The target was a SET domain-containing protein, a member of a family best known for methylating lysine side chains.

Target sequence: MIEDIEVKDAKGKGKGVFAKRSFRKGEFIFRYKTGKVVTREGIRKLTKWESNHLDELDGDKFEVQPEPACFVNHSCDPNAIMKGRSYFSLKPVRKGEEITVDYRSKGILKNRWECRCGSKNCKGYVISDFFSLPEKTQKLYLPYTLKVIKREYKRRHAGN

The starting design was an 88-residue helical minibinder: QTLKELAKEVVKALKNGENGDELIKEIFRKIPDPKERKEFVKALREEIKKIPKSPKIKKLLEKLAEVMLEFDPDAAEEIAEIIEELGF

Structure prediction before any mutation:
């Protein structure tokens, strides 16, 4: 829960979210309350900070993530995944370890940014597009992702 | 046995201080249809509303979410929402 995580400085990388206890694979970590929700048209009215802390929702809506979720950092080799507003572990997380997600798991905006997560599989950049992921990773994230992405995945994988 | 009766069985186990892990696994294996699972979780929400809040019950609900995740992340997320909304 919220009491099982903490926000700390990630030594020159800004803030991050860290585990206060160990989590088993598939364990519920925390959930956050609803933040500011906007439509795609409403994105252009957001501040720069708000635009940089958007999370995709079903129905072509976007949420400015409140604390502590806005401090959860990206990894190309994450230890957690979002479902809705909830975070679940993808693999065991040790006490004191940073909790990370792959921002591409709900990626529909297709923006490109430099990535310095340090993971072995990191290419130094990320495209916020679910379909830019390797097929194996797409299958792994598919049960958790947005309905629009699931429909497009089915369309791309339809027999013939 | 109806989805409401199954939900009552799960909550009865929780009220007795038992985890519902094996009950949930058995139920979800019997109802693979996402629509039926959604209706089951709705029934479960109504039964959870009736139980007193406690740290022990909160932990049991968190464990149910963990078990449900292997079957249906939507169902697991719904349990996590219930814990927050009801103030466990």
């Amino acid at each position: 829960m919220i009491e099982d995580i903490e926000v700390k400085d990630a030594k020159g990388k800004g803030k991050g979210v860290f585990a206060k206890r160990s989590f088993r694979k598939g364990e519920f970590i925390f959930r956050y309350k609803t933040g500011k929700v906007v439509t795609r048209e409403g994105i252009r009215k957001l501040t720069k900070w708000e635009s940089n802390h958007l999370d995709e929702l079903d129905g072509d809506k976007f949420e400015v993530q409140p604390e502590p979720a806005c401090f959860v950092n990206h990894s190309c080799d994450p230890n957690a995944i979002m479902k809705g507003r909830s975070y679940f572990s993808l693999k065991p997380v040790r006490k004191g370890e940073e909790i990370t997600v792959d921002y591409r798991s709900k990626g529909i905006l297709k923006n490109r940014w430099e990535c310095r997560c340090g993971s072995k599989n990191c290419k130094g950049y990320v495209i916020s597009d679910f379909f830019s992921l390797p097929e194996k990773t797409q299958k792994l994230y598919l049960p958790y992702t947005l309905k629009v992405i699931k429909r497009e995945y089915k369309r791309r994988h339809a027999g013939n | 046995q109806t989805l409401k009766e199954l939900a009552k069985e799960v909550v009865k186990a929780l009220k007795n201080g038992e985890n519902g892990d094996e009950l949930i696994k058995e139920i979800f294996r019997k109802i693979p249809d996402p629509k039926e699972r959604k209706e089951f979780v709705k029934a479960l929400r109504e039964e959870i509303k009736k139980i007193p809040k406690s740290p022990k019950i909160k932990k049991l609900l968190e464990k149910l979410a963990e078990v449900m995740l292997e079957f249906d992340p939507d169902a697991a997320e719904e349990i996590a929402e219930i814990i927050e909304e009801l103030g466990f």

The site on the target combined aromatic residues (F28, F88 and Y144) with basic ones (R24, R31, K33 and K83), and extended to M1 and E3 at the N-terminus. The binder met it with helices 4 and 5. All structures and changes in binding described here were predicted by computer, and none was measured in the laboratory. Each step altered the parent sequence, meaning the best design up to that point, and was compared with it.

## Step 1: E84→D

E84→D, in helix 5, was expected to give a weaker binder. The glutamate had rested against the target's R31 and K33 and formed a salt bridge with R31. The variant could not be placed reliably on the target, but aspartate, being shorter, may have fallen short of these partners.

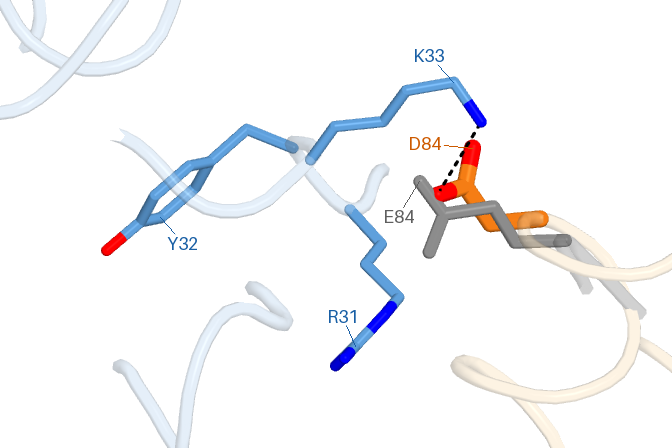
E84→D near the target's R31, Y32 and K33, with the old side chain in gray, the new one in orange and target residues in blue. Throughout, dashed lines are the polar contacts of just the one model drawn; a bond that most other predictions lack is treated as absent in the text.

## Step 2: A80→R

With A80→R, predicted binding became much weaker. This helix 5 alanine had lain against the target's F28, and no dependable complex was obtained with arginine. A long, charged side chain probably could not fit where a methyl group had sat.

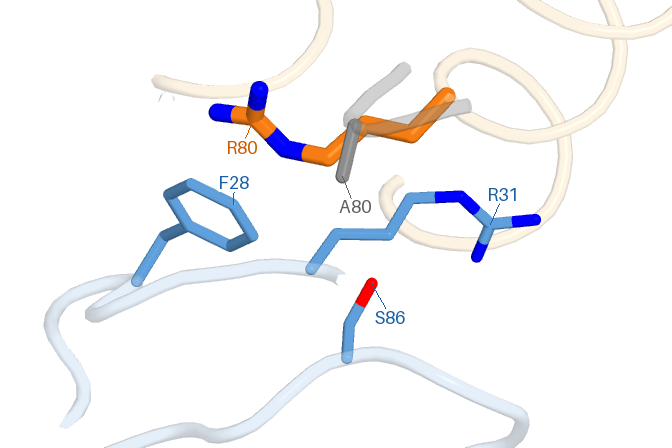
A80→R with the target's F28, R31 and S86.

## Step 3: K63→R

K63→R left expected binding essentially unchanged, and the parent sequence was kept. Like the lysine, the arginine in helix 4 held a positive charge close to the target's R24. Elsewhere, the binder's E77 lost its hydrogen bond to the target's S86, at no evident cost.

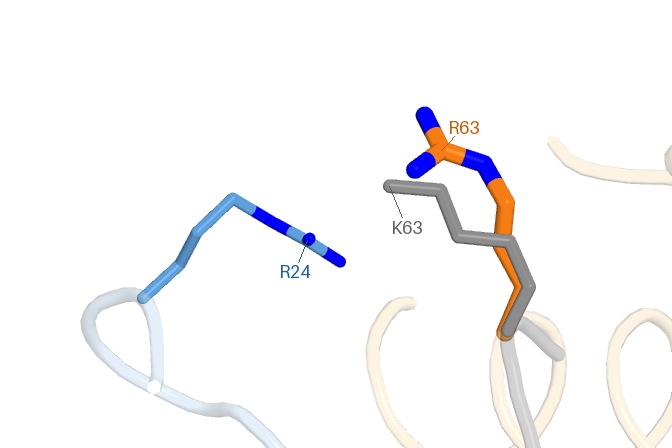
K63→R beside the target's R24.

## Step 4: K63→D

The K63→D variant was expected to be a far weaker binder. A negative charge might have been thought a better neighbour for the target's R24, yet the binder's position became uncertain. The contacts did not explain this result.

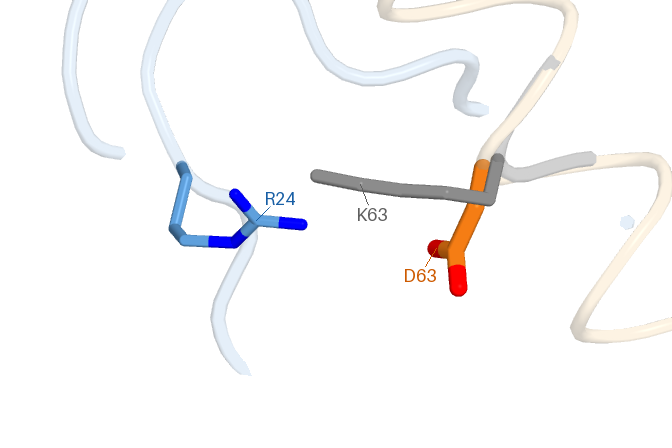
K63→D beside the target's R24.

## Step 5: L69→I

L69→I weakened predicted binding. The leucine, in helix 4, had nestled against the target's G26, F88 and Y144, whereas the variant had no well-defined placement. Isoleucine is equally large but branches next to the backbone, a shape that may have suited the helix or this surface poorly.

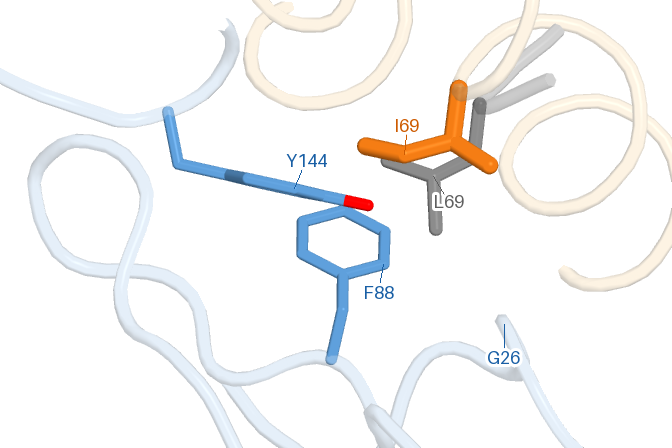
L69→I among the target's G26, F88 and Y144.

## Step 6: A80→E

A much weaker binder was expected from A80→E. As with arginine, the alanine's contact with the target's F28 gave way to an unreliable model of the complex. Since both charges fared badly, the likely problem was bulk, or the burial of any charge beside the ring.

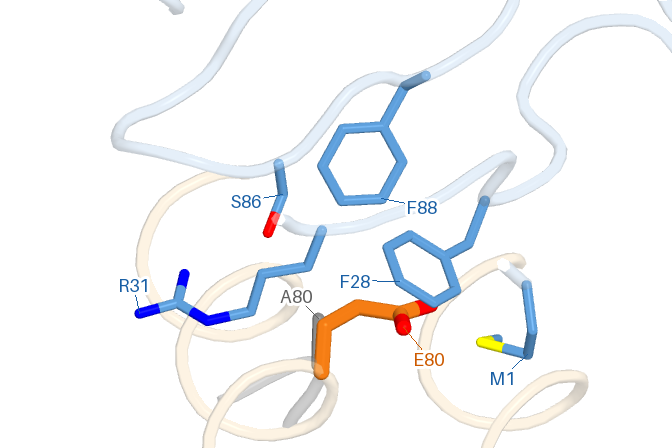
A80→E, overlaid on the parent's pose, with the target's M1, F28, R31, S86 and F88.

## Step 7: E62→Y

E62→Y was expected to produce a stronger binder, and it entered the parent sequence. The glutamate in helix 4 had touched only the target's M1, while tyrosine reached both M1 and F28. An aromatic ring plausibly suited these nonpolar residues better than a carboxylate.

The surrounding contacts also shifted. The binder's E66 gained contact with the target's F28 and a hydrogen bond to its backbone, and E77 bonded to the backbone of the target's R85. Meanwhile, the binder's K58 lost its salt bridge to E3, and A76 and A80 drew away from the target's F88 and F28, respectively.

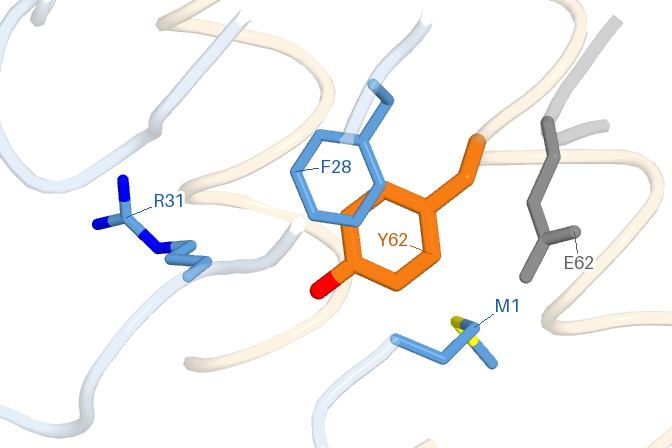
E62→Y with the target's M1, F28 and R31.

## Step 8: K58→Y

After K58→Y, the design was expected to be a weaker binder. The lysine in helix 4 had lain along the target's M1, but tyrosine made no lasting contact with the target. The flexible lysine chain was perhaps better able to follow this terminal residue than a rigid ring.

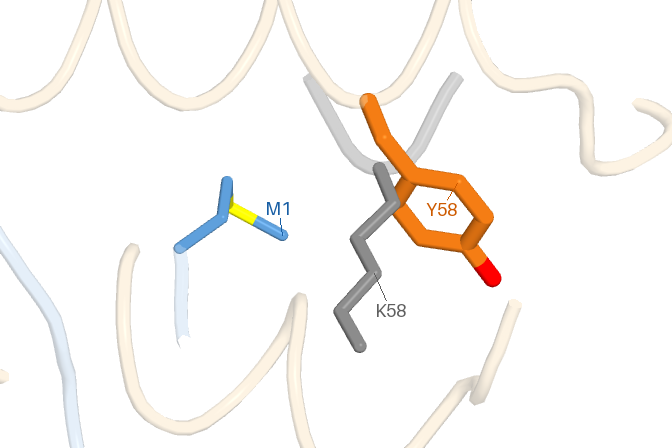
K58→Y near the target's M1.

## Step 9: E77→D

Predicted binding strengthened with E77→D, which was carried forward. In helix 5, aspartate preserved the glutamate's salt bridge to the target's R31, contact with K83 and hydrogen bond to S86, while giving up G84 and the backbone of R85.

The binder's A76 and A80 returned to the target's F88 and F28, and its E81 formed a salt bridge with R31. The binder's E66 moved away from both F28 and the like-charged E27. The shorter acid may have let helix 5 settle closer while keeping its main polar partners.

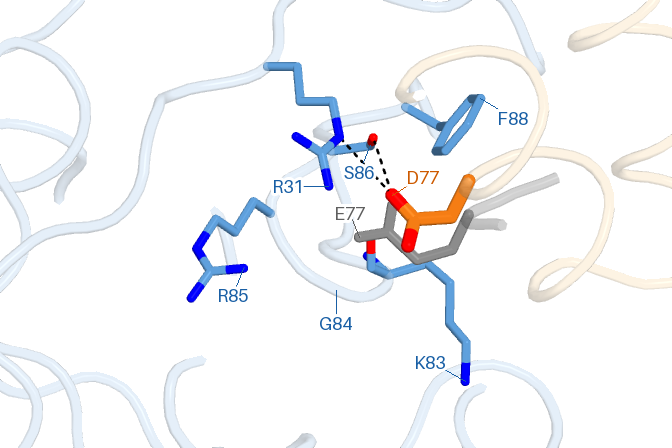
E77→D with the target's R31, K83, G84, R85, S86 and F88.

## Step 10: A76→N

A76→N was expected to make the design a much weaker binder. The alanine in helix 5 had sat against the target's F88, and with asparagine no trustworthy arrangement emerged. A larger, polar group probably crowded this close nonpolar contact.

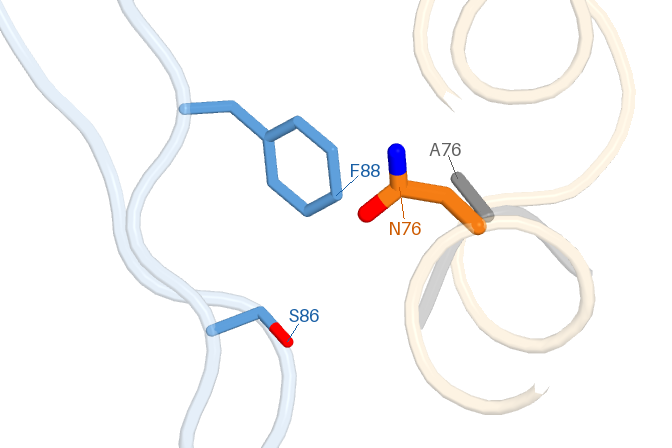
A76→N, overlaid on the parent's pose, with the target's S86 and F88.

## Step 11: L69→N

A stronger binder was expected from L69→N, and the variant became the parent sequence. Asparagine kept the leucine's contacts with the target's F88 and Y144, and added hydrogen bonds to Y144 and the backbone of G26. The gain came even though the binder's E66 again approached the target's negative E27.

Unlike isoleucine, asparagine branches at the same carbon as leucine. It seemed to retain a suitable shape while satisfying polar groups that a hydrocarbon could not.

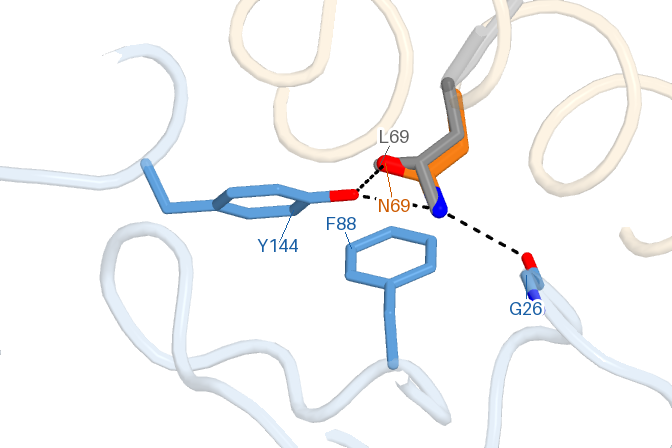
L69→N among the target's G26, F88 and Y144.

## Step 12: E66→S

The substitution E66→S was retained, as it was expected to be a stronger binder. The glutamate in helix 4 had formed a salt bridge with the target's R24 but also pressed against the like-charged E27. Serine gave up the bridge, stayed in contact with E27 and hydrogen-bonded to the backbone of F28.

The binder's K59 and A65 now touched the target's M1 and F28, respectively, and its E84 bonded to the backbone of K33. Relief of repulsion and a closer fit apparently outweighed the lost salt bridge.

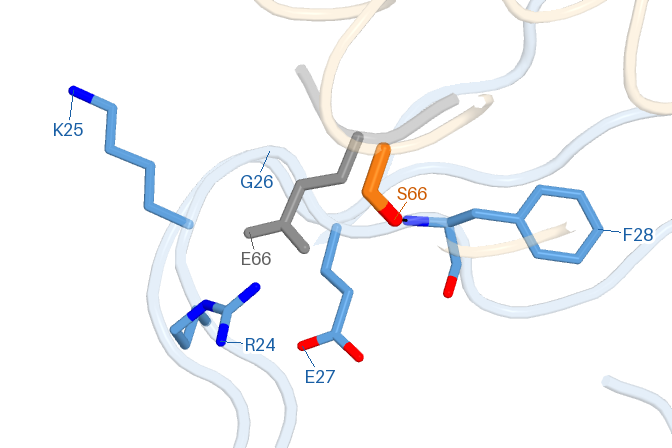
E66→S with the target's R24, K25, G26, E27 and F28.

## Step 13: P73→A

P73→A made no appreciable difference to expected binding, so proline remained. Alanine touched the same target residues, K83, P143 and Y144, suggesting that this helix 5 position did not depend on the proline ring.

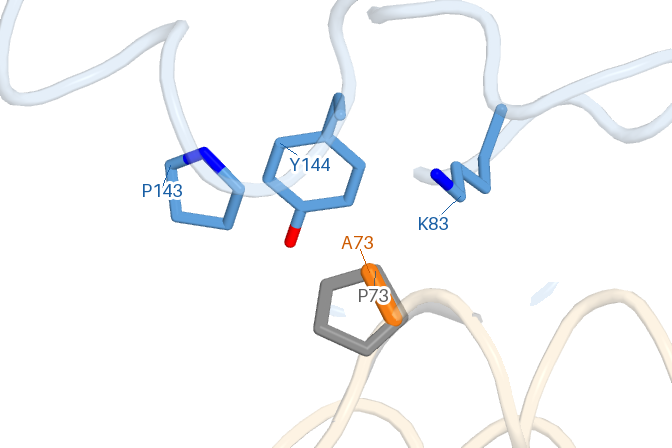
P73→A with the target's K83, P143 and Y144.

## Step 14: A65→K

With A65→K, the design was expected to be a far weaker binder. This helix 4 alanine had faced the target's F28, and the lysine variant could not be positioned with any certainty. As at binder position 80, there was probably too little room for a long, charged side chain.

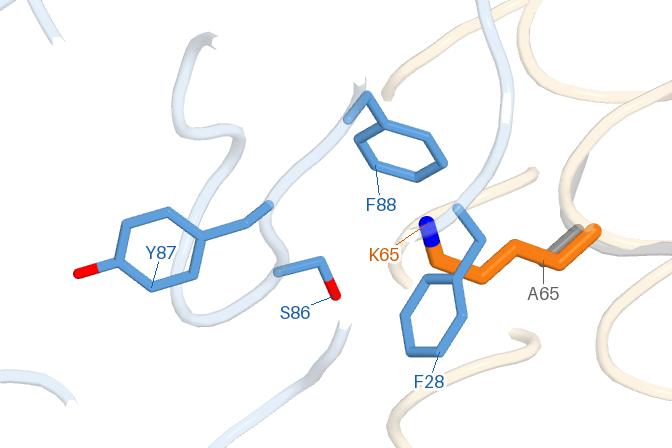
A65→K, overlaid on the parent's pose, with the target's F28, S86, Y87 and F88.

## Step 15: D77→K

D77→K sharply weakened predicted binding. Lysine touched the target's K83 and G84 but lacked the aspartate's salt bridge to R31 and hydrogen bond to S86. The binder's A65 and A80 also lost the target's F28, and its K58 lost a salt bridge to E3. A longer, positive side chain near the target's R31 and K83 likely pushed the surfaces apart.

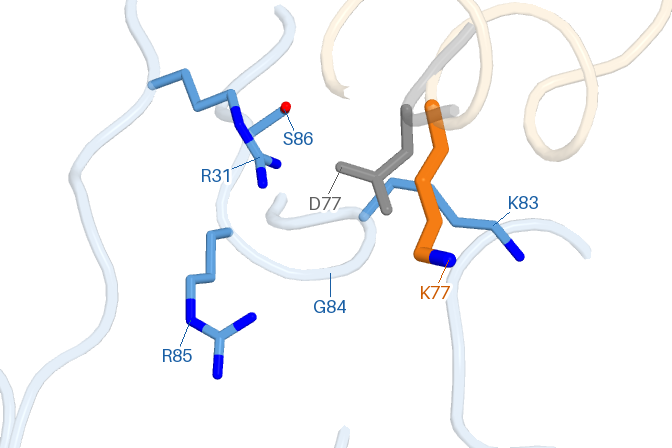
D77→K with the target's R31, K83, G84, R85 and S86.

## Step 16: E81→Y

The E81→Y variant was expected to bind about as well as the parent sequence and was not adopted. Tyrosine in helix 5 kept contact with the target's R31 without the salt bridge, and the binder's D77 packed against the target's S86. The bridge may have been dispensable because the binder's D77 and E84 also paired with R31.

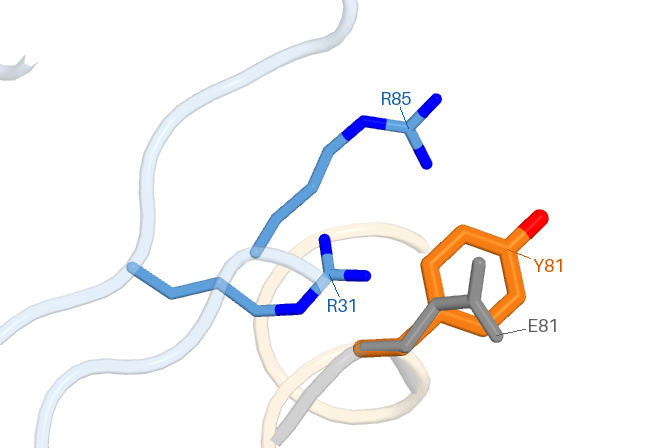
E81→Y with the target's R31 and R85.

## The final design and what the target favors

The best design carried E62→Y + E66→S + L69→N + E77→D. It had a confidently modelled interface and was expected to be a far stronger binder than the starting design.

Final sequence: QTLKELAKEVVKALKNGENGDELIKEIFRKIPDPKERKEFVKALREEIKKIPKSPKIKKLLYKLASVMNEFDPDAADEIAEIIEELGF

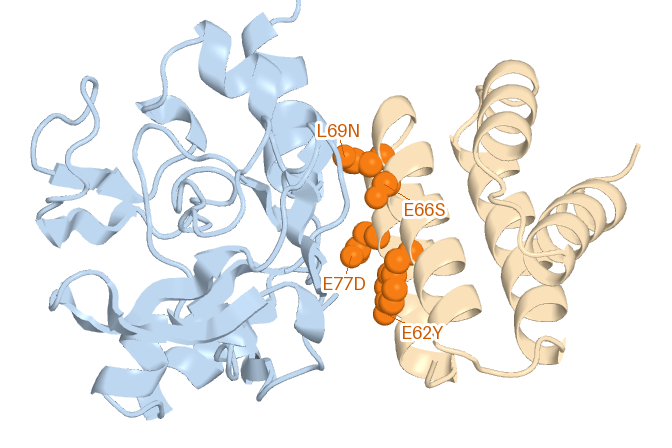
The final complex, with the target in pale blue, the binder in pale orange and the side chains that differ from the start as orange spheres.

Along binder helix 4, the predictions favored an aromatic residue at 62 against the target's M1 and F28, a small neutral hydrogen-bonding residue at 66 beside E27, and asparagine at 69 to engage G26 and Y144. Along helix 5, they favored acids facing the target's basic patch, with the shorter aspartate at 77 and the longer glutamate at 84. The binder's D74 paired with the target's K83 and K150 but was never varied. Binder positions 73 and 81 tolerated the substitutions tried.

The predictions also favored keeping alanine at binder positions 65, 76 and 80, against the target's F28 and F88, where every larger polar or charged replacement was very costly. The other changes they disfavored were a positive charge at 77, isoleucine at 69, tyrosine in place of lysine at 58 and, for reasons that remained unclear, aspartate at 63.